# Mutating a minibinder against an HsdR N-terminal domain protein

The surface covered here is an exposed β-strand, with neighbouring loops and a helix tryptophan, near the start of a type I restriction enzyme HsdR N-terminal domain-containing protein from Rikenellaceae. All structures and outcomes were computed, so each change in binding is a prediction rather than a measurement.

Target sequence: MNYPTLNFPSIQLRARRSVGGRTEVYDKVRAKWLVLTPEEWVRQHVVDFMLTQCGFLPQQIVEEYPVGINGMSQRADIVALDCNARPYVVVECKEPGVKICDDVLRQVVRYNSILGCEYIVITNGITTYGYHREGNSYTPIDAFPHQRA

Starting 92-residue binder: NSATETFELPDGRTLDVTYDADEGQLVIEDDAGDSIEWEFSLESGDTLNVIVFLEVTEDDGTTYEYEAVVDFKVVDGKLKVDSELTLLSTTV

The predicted pose of the binder on its target:
């Protein structure tokens, strides 16, 4: 398991060895142990950043958020809710070795056509792209979205 | 650039903490066979802090709780290690 330094503040993780000998980390949001993968490394950093720096509460962060597609079960990686419990930010996390390309952006935009989040974010922990949605338009943003004042 | 810290416990068991800074890989091995927990953080500049929590039970039922702290840091291209093993408690 690789632990590259990311362009997010460092975090402290609880870890254990599973029965199968793999490293697991404790996800405070879902209150369960997860196998530590390169993508999970990124996700744990992003979730911690959202909780400690962006003003979200743990109950406002939903991981593996169901996307309401008839006949197909899809899940958005992370959805942060606003103070009215409505989808507000959707975040897609990739492992650090994956380049963020147009296919990833299209995937997140497709999820957001159903979710209706005001913000989308795509990150591999090294490079992060964010966009503000106004109607059918997406405009780049220069800071990670914060919970509404 | 890799380093291993080995802690030898009073009962002859060992705990090995290995960090490969080039691969970004942390490996924790013990010969106790039990579940082992640790906390870790990777700081900027190739600094890794690890705290390993160990529970060891001897044949007479005495249980020892240890804390092994291992700090890895790249200084002038070389991986340096500082470590400390602390006995936290004894339960008979």
């Amino acid at each position: 398991m690789n632990y590259p330094t990311l362009n997010f503040p460092s975090i402290q993780l609880r870890a254990r060895r599973s029965v199968g000998g793999r490293t697991e980390v404790y996800d405070k949001v879902r209150a369960k142990w997860l196998v530590l993968t390169p993508e999970e490394w990124v996700r744990q950093h992003v979730v911690d950043f959202m909780l400690t720096q962006c003003g979200f509460l743990p109950q406002q962060i939903v991981e593996e958020y169901p996307v309401g597609i008839n006949g197909m079960s899809q899940r958005a990686d992370i959805v942060a809710l606003d103070c009215n419990a409505r989808p507000y930010v959707v975040v897609e996390c990739k492992e650090p070795g994956v380049k963020i390309c147009d296919d990833v952006l299209r995937q997140v935009v497709r999820y957001n056509s159903i979710l209706g989040c005001e913000y989308i974010v795509i990150t591999n922990g090294i490079t992060t792209y964010g966009y503000h949605r106004e109607g059918n338009s997406y405009t780049p943003i220069d800071a990670f979205p914060h919970q509404r004042a | 650039n890799s380093a291993t810290e080995t802690f030898e416990l009073p009962d002859g068991r060992t705990l090995d903490v290995t960090y490969d800074a080039d691969e970004g890989q942390l490996v924790i091995e013990d010969d106790a066979g039990d579940s082992i927990e640790w906390e870790f953080s990777l700081e900027s500049g190739d600094t890794l802090n690890v705290i390993v929590f160990l529970e060891v039970t001897e044949d007479d039922g005495t249980t020892y709780e240890y804390e092994a702290v291992v700090d890895f840091k790249v200084v002038d291209g070389k991986l340096k290690v500082d470590s400390e093993l602390t006995l936290l408690s004894t339960t008979v």

At the outset, the binder's fourth strand paired with the target's, with backbone hydrogen bonds from binder Trp38 and Phe40 to target Ala15 and Leu13. Below, mutated positions always belong to the binder, and the residues they touch belong to the target.

## p.Trp38Tyr and p.Gly45Pro

Trp38 packed against Ala15, Arg16, Arg17 and Thr23, while Gly45, in a loop, had no steady partner. The double mutation was predicted to boost binding and was carried forward.

Tyr38 kept the backbone bond and the packing on Ala15 and Arg16, Pro45 brushed Thr5, and binder Glu39 gained contact with target Leu13. A smaller ring may have sufficed while proline stiffened the loop, but neither mutation was tested alone.

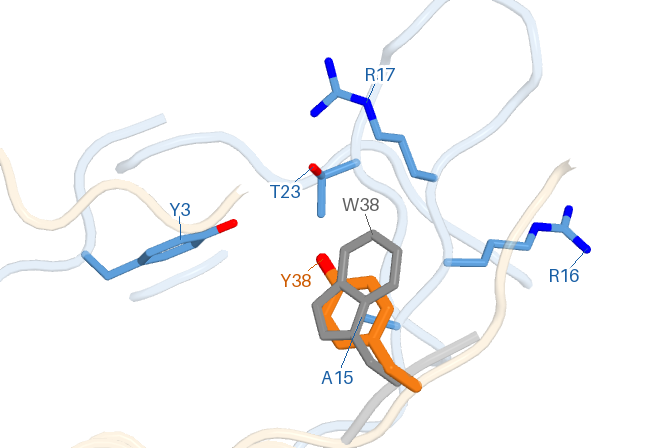
Position 38 is shown for p.Trp38Tyr near target Ala15, Arg16 and Arg17, with the old side chain gray, the new one orange and target residues blue. The close-ups each come from a single predicted structure, whose polar contacts are dashed; the discussion ignores those that don't recur across predictions.

## p.Gln25Phe and p.Ser35Asp

Both sites lay in loops: Gln25 had no lasting contact, and Ser35 grazed Arg16, Arg17 and Ser18. This design scored below the best design so far.

Phe25 only skimmed Met1, and Asp35 formed no salt bridge despite lying near Arg17. Such faint contacts left the decline unexplained.

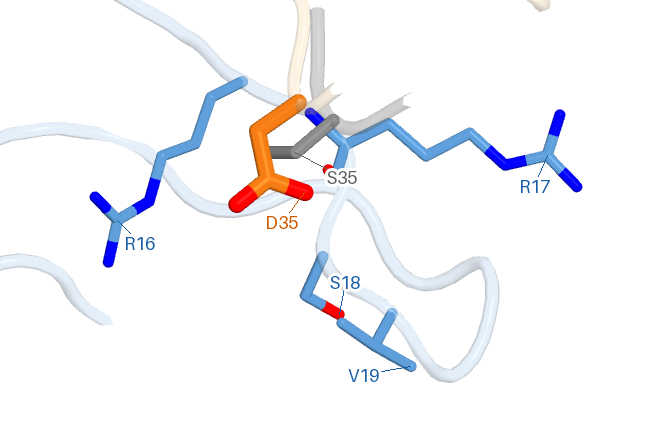
The p.Ser35Asp site is drawn with target Arg16, Arg17, Ser18 and Val19.

## p.Tyr38Phe

Tyr38 hydrogen-bonded to the backbone of Ala15 and rested on Ala15 and Arg16. Removing its hydroxyl was disfavored by the calculation.

Phe38 made the same contacts. The hydroxyl may suit this partly polar edge, although no specific interaction accounted for the preference.

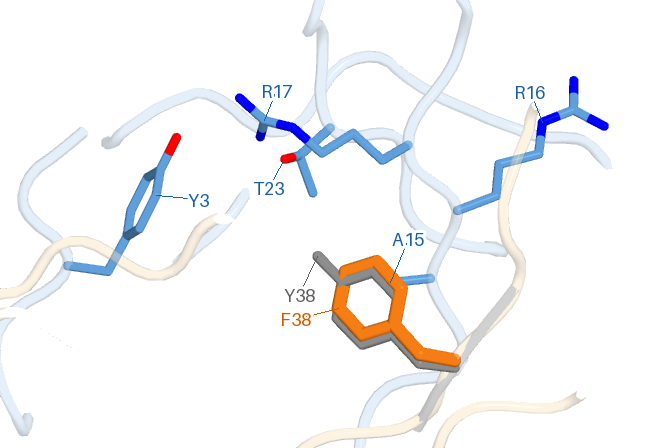
Target Ala15, Arg16 and Arg17 appear beside p.Tyr38Phe.

## p.Val27Ile, p.Leu42Ala, p.Glu43Asp and p.Ser44Tyr

Leu42 packed on Tyr3 and Trp41, Glu43 hydrogen-bonded to Ser10, and Val27 and Ser44 lightly touched Arg17 and Thr5, respectively. Together, these strand mutations were predicted to diminish binding greatly.

No reliable binding arrangement emerged. Alanine probably left the target's aromatic rings poorly covered, though the other mutations may have contributed.

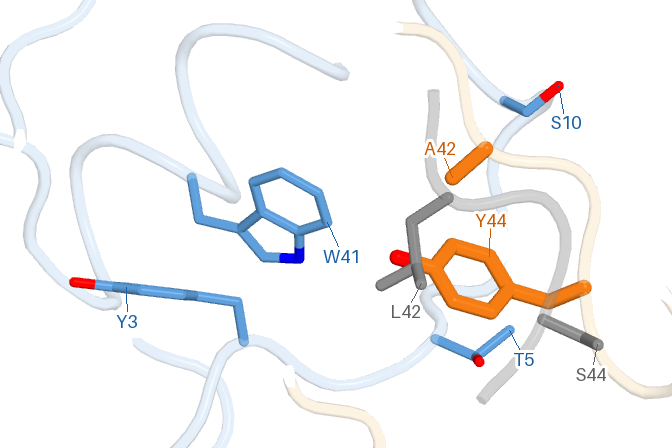
The p.Leu42Ala and p.Ser44Tyr sites are shown with target Tyr3, Thr5, Ser10 and Trp41.

## p.Phe40Asn

Phe40 sat among Tyr3, Leu13, Ala15 and Trp41, its backbone bonded to Leu13. The asparagine design scored far below the best design so far.

The binder could no longer be placed with confidence. A small polar amide can neither fill a hydrophobic patch nor easily satisfy its hydrogen bonds there, so this single mutation suggested that the ring was an anchor.

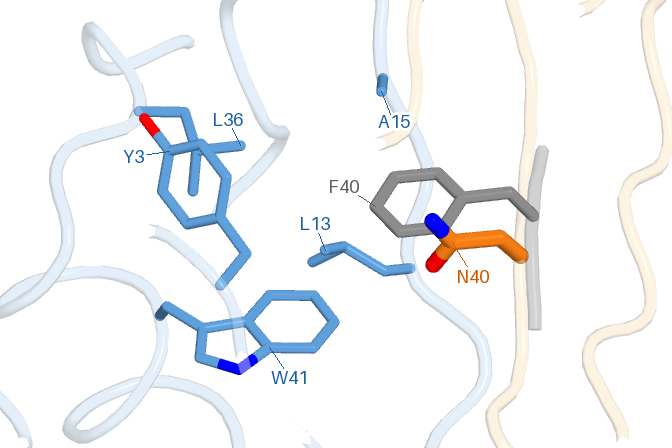
Target Tyr3, Leu13, Ala15 and Trp41 surround p.Phe40Asn.

## p.Gly24Pro, p.Glu37Lys, p.Phe40Tyr and p.Glu43Ile

Gly24 skirted the target's N-terminus, and Glu37 formed a salt bridge with Arg14 and leaned on Trp33. Phe40 filled its hydrophobic patch, and Glu43 bonded to Ser10. The combination underperformed badly in silico.

The binder docked differently: Tyr40 took the place of Tyr38 at Ala15 and Arg16, Pro24 reached Tyr3, Leu36 and Thr23, Ile43 made only glancing contacts, and Lys37 had no steady partner. Repulsion by Arg14 or a poorly accommodated hydroxyl at position 40 could have shifted the strand pairing.

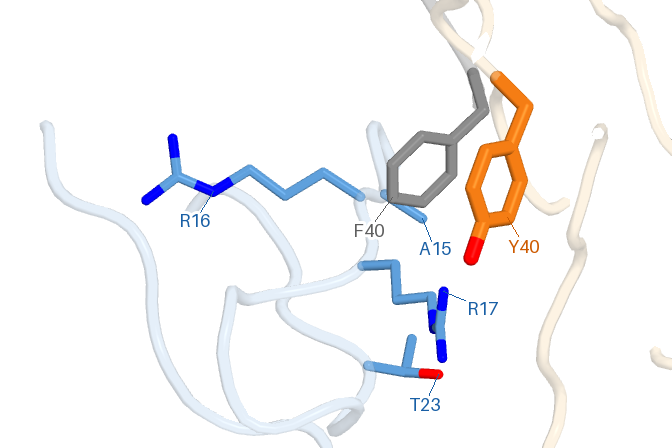
With the old binder laid onto the new pose, p.Phe40Tyr is shown near target Ala15 and Arg16.

## p.Ile36Trp, p.Glu39Gln, p.Phe40Lys and p.Glu43Leu

Ile36 shared a backbone hydrogen bond with Arg17, and Glu39 bonded to Gln12 while lying along Gln12, Leu13 and Arg14. Phe40 and Glu43 held the contacts just described. The calculation strongly disfavored this design.

It yielded no trustworthy complex. Burying lysine's charge beside Leu13 and Trp41 was a plausible cause, though not an isolated one.

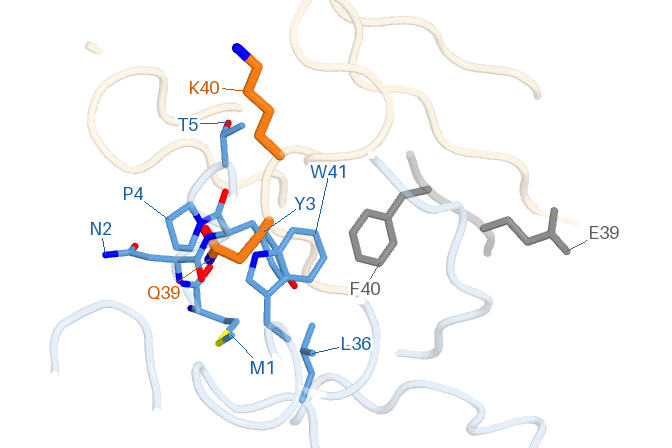
The variant with p.Phe40Lys and p.Glu39Gln is laid onto the earlier pose, near target Tyr3, Leu36 and Trp41.

## p.Glu23Asn, p.Glu29Asp, p.Glu37Leu and p.Glu39Leu

Glu23 and Glu29 just reached Asn2 and Arg17, respectively, whereas Glu37 and Glu39 both engaged Arg14. Predicted binding fell sharply.

The binder's position became uncertain. The leucines removed the negative charges flanking Arg14, and with them the salt bridge, which may explain the loss.

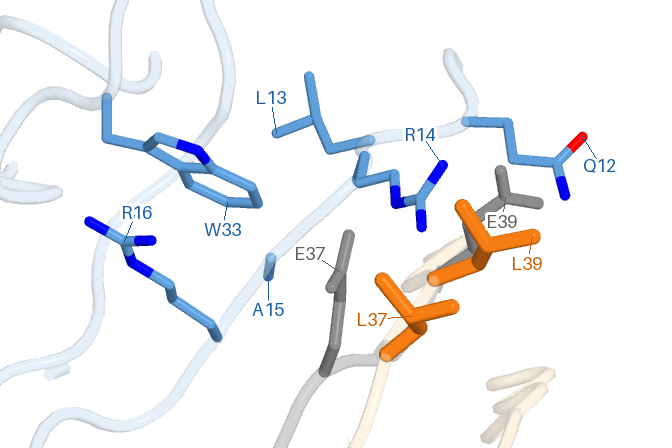
The variant with p.Glu39Leu and p.Glu37Leu is laid onto the earlier pose, beside target Gln12, Arg14 and Trp33.

## p.Ser41Thr

Ser41, in the pairing strand, packed against Gln12. Threonine outperformed it in silico, giving a new best design so far.

Thr41 only brushed Ser10, Ile11 and Gln12, so added contact did not explain the gain. Its β-branched side chain favors strand geometry and may have steadied the binding edge.

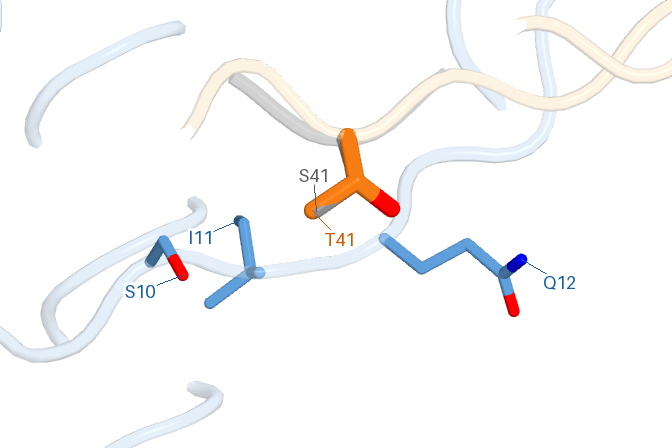
Target Ser10, Ile11 and Gln12 are drawn next to p.Ser41Thr.

## p.Glu23Ile, p.Phe40Leu, p.Leu42Asp and p.Glu43Gly

Phe40 and Leu42 jointly covered Trp41, while Glu23 grazed Asn2 and Glu43 grazed Thr5 and Ser10. This set was predicted to diminish binding severely.

No dependable pose was found. Losing a ring, placing a charge on a hydrophobic surface and loosening the strand with glycine could each have hurt.

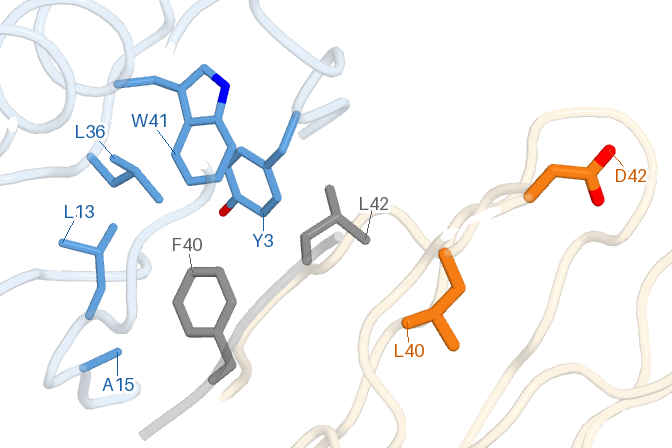
The variant with p.Phe40Leu and p.Leu42Asp is laid onto the earlier pose, against target Tyr3, Leu13 and Trp41.

## p.Glu8Asp, p.Ala21Pro, p.Gln25Pro and p.Glu39Phe

Glu8 and Ala21 had no steady partners, Gln25 skimmed Met1, and Glu39 still lay along Gln12, Leu13 and Arg14, bonded to Gln12. The design scored above the best design so far and replaced it.

Phe39 gave up the hydrogen bond but packed on Gln12 and Arg14. Asp8 stayed clear, while Pro21 and Pro25 lightly touched Met1 and Thr23, respectively. Binder Val27 gained packing on target Arg17, and binder Leu42 gained packing on target Thr5 and a backbone hydrogen bond to Ser10.

Aromatic rings stack well against arginine, and prolines restrain loops, so either could have helped. Unlike the design with Leu39, this one retained Glu37.

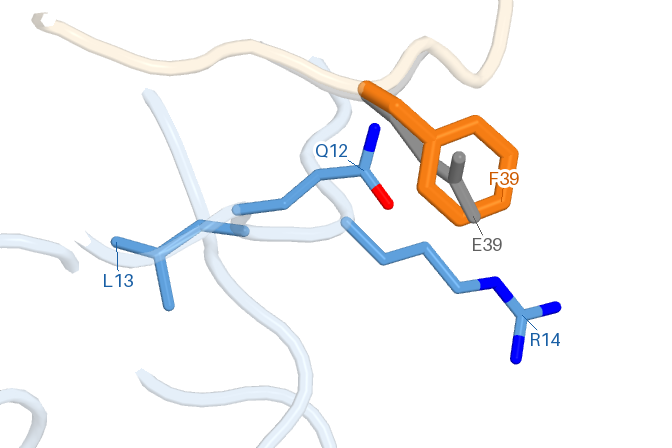
The p.Glu39Phe site is shown against target Gln12, Leu13 and Arg14.

## p.Gly24Asp, p.Glu37Tyr, p.Tyr38Phe and p.Leu42Trp

Gly24 grazed Tyr3, Glu37 bridged to Arg14, Tyr38 covered Ala15 and Arg16, and Leu42 packed on Pro4, Thr5 and Trp41. The calculation heavily disfavored the new combination.

The pose shifted. Asp24 remained peripheral, Phe38 kept the old contacts, and Tyr37 lay on Arg16 and Trp33 without a salt bridge. Trp42 kept Ser10 and Trp41 but lost Pro4 and Thr5, and binder Pro45 also left target Thr5. The bulky indole may have pushed this end away, adding to the cost of the lost charge pair.

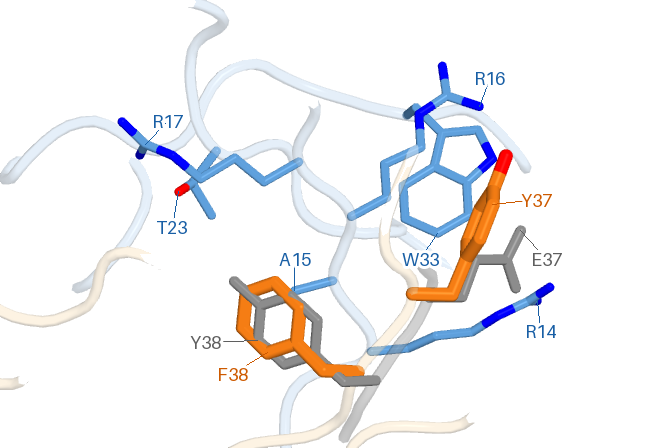
Target Arg14, Ala15, Arg16 and Trp33 accompany p.Tyr38Phe and p.Glu37Tyr.

## p.Glu43Lys

Glu43 was by then only just touching Ser10. Reversing its charge underperformed in silico.

Lys43 made the same faint contact. Longer-range repulsion from this arginine-rich surface was possible, but the contacts offered no explanation.

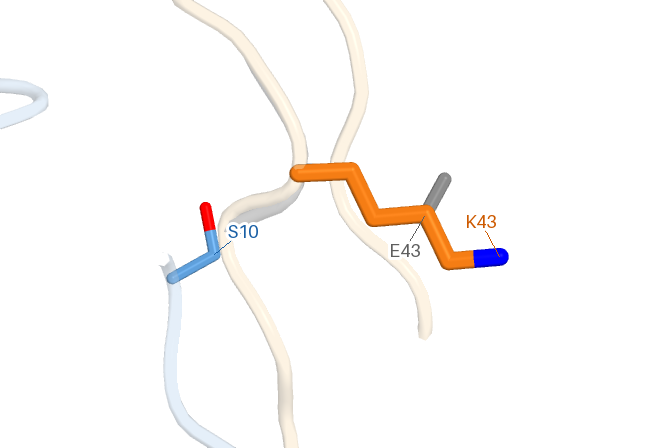
The p.Glu43Lys site is drawn with target Ser10.

## p.Pro25Asp, p.Leu42Thr, p.Asn49Ser and p.Leu85Phe

Pro25 brushed Thr23, and Leu42 held Pro4, Thr5, Ser10 and Trp41. Asn49 and Leu85 had no steady partners. This design scored far below the best design so far.

Asp25 gained a salt bridge to Arg17 and binder Thr41 packed on target Gln12, but Thr42 retained only Trp41. That loss probably outweighed the gains, although Ser49 and Phe85, both still off the interface, could have disturbed the fold.

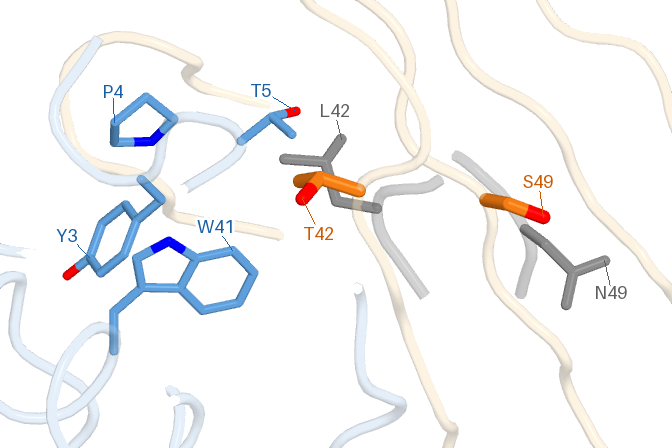
The p.Leu42Thr and p.Asn49Ser mutations are shown with target Tyr3, Pro4, Thr5 and Trp41.

## p.Asp22Asn and p.Pro45Tyr

Asp22 grazed Met1 and Asn2, and Pro45 packed on Thr5. The pair was predicted to diminish binding markedly.

Asn22 touched the same residues, while Tyr45 merely skimmed Met1 and Thr5. Losing proline's packing and rigidity was a likely factor, though the lost charge at position 22 could also have mattered.

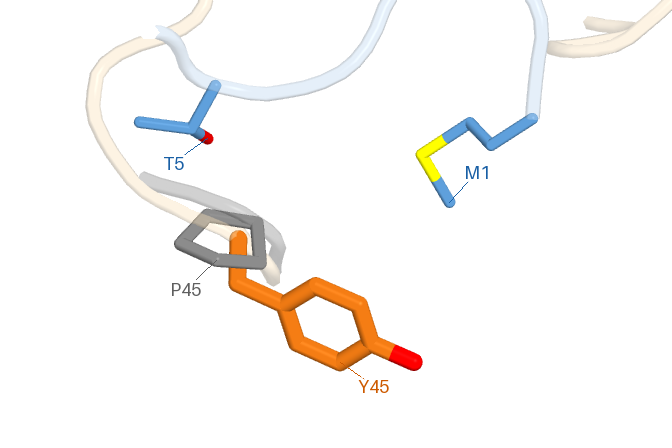
Target Met1 and Thr5 are drawn beside p.Pro45Tyr.

## The resulting binder

The best design overall combined p.Glu8Asp, p.Ala21Pro, p.Gln25Pro, p.Trp38Tyr, p.Glu39Phe, p.Ser41Thr and p.Gly45Pro. It scored far above the starting binder, with a confidently modelled interface.

Final sequence: NSATETFDLPDGRTLDVTYDPDEGPLVIEDDAGDSIEYFFTLESPDTLNVIVFLEVTEDDGTTYEYEAVVDFKVVDGKLKVDSELTLLSTTV

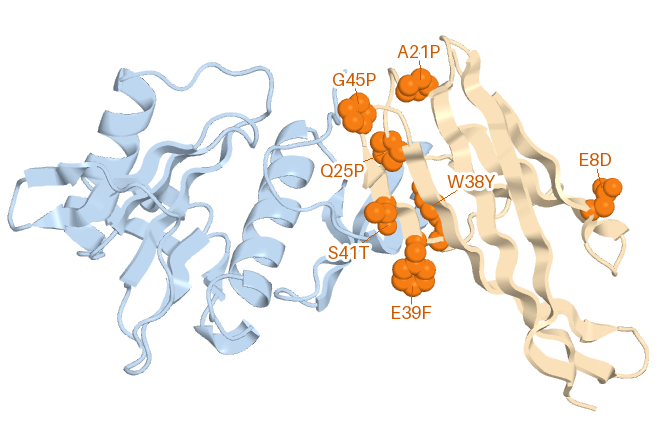
The whole final complex shows the target in pale blue, the binder in pale orange and side chains that differ from the start as orange spheres.

## What this target wants

The predictions favored a binder strand paired with target Leu13 and Ala15. Single mutations supported phenylalanine at binder position 40 against target Leu13, Ala15 and Trp41, tyrosine over phenylalanine at 38, threonine over serine at 41, and glutamate over lysine at 43.

Evidence from combined mutations was less direct. It favored a medium-sized hydrophobic leucine at binder position 42 against target Pro4, Thr5 and Trp41, glutamate at 37 and phenylalanine at 39 around target Arg14, and proline at 45 against target Thr5.

The calculations argued against polar or charged side chains at binder positions 40 and 42, shrinking or enlarging Leu42, and giving up the salt bridge to target Arg14. Every design that altered binder Glu37, Phe40 or Leu42 was predicted to bind far more weakly, even when it gained contacts elsewhere.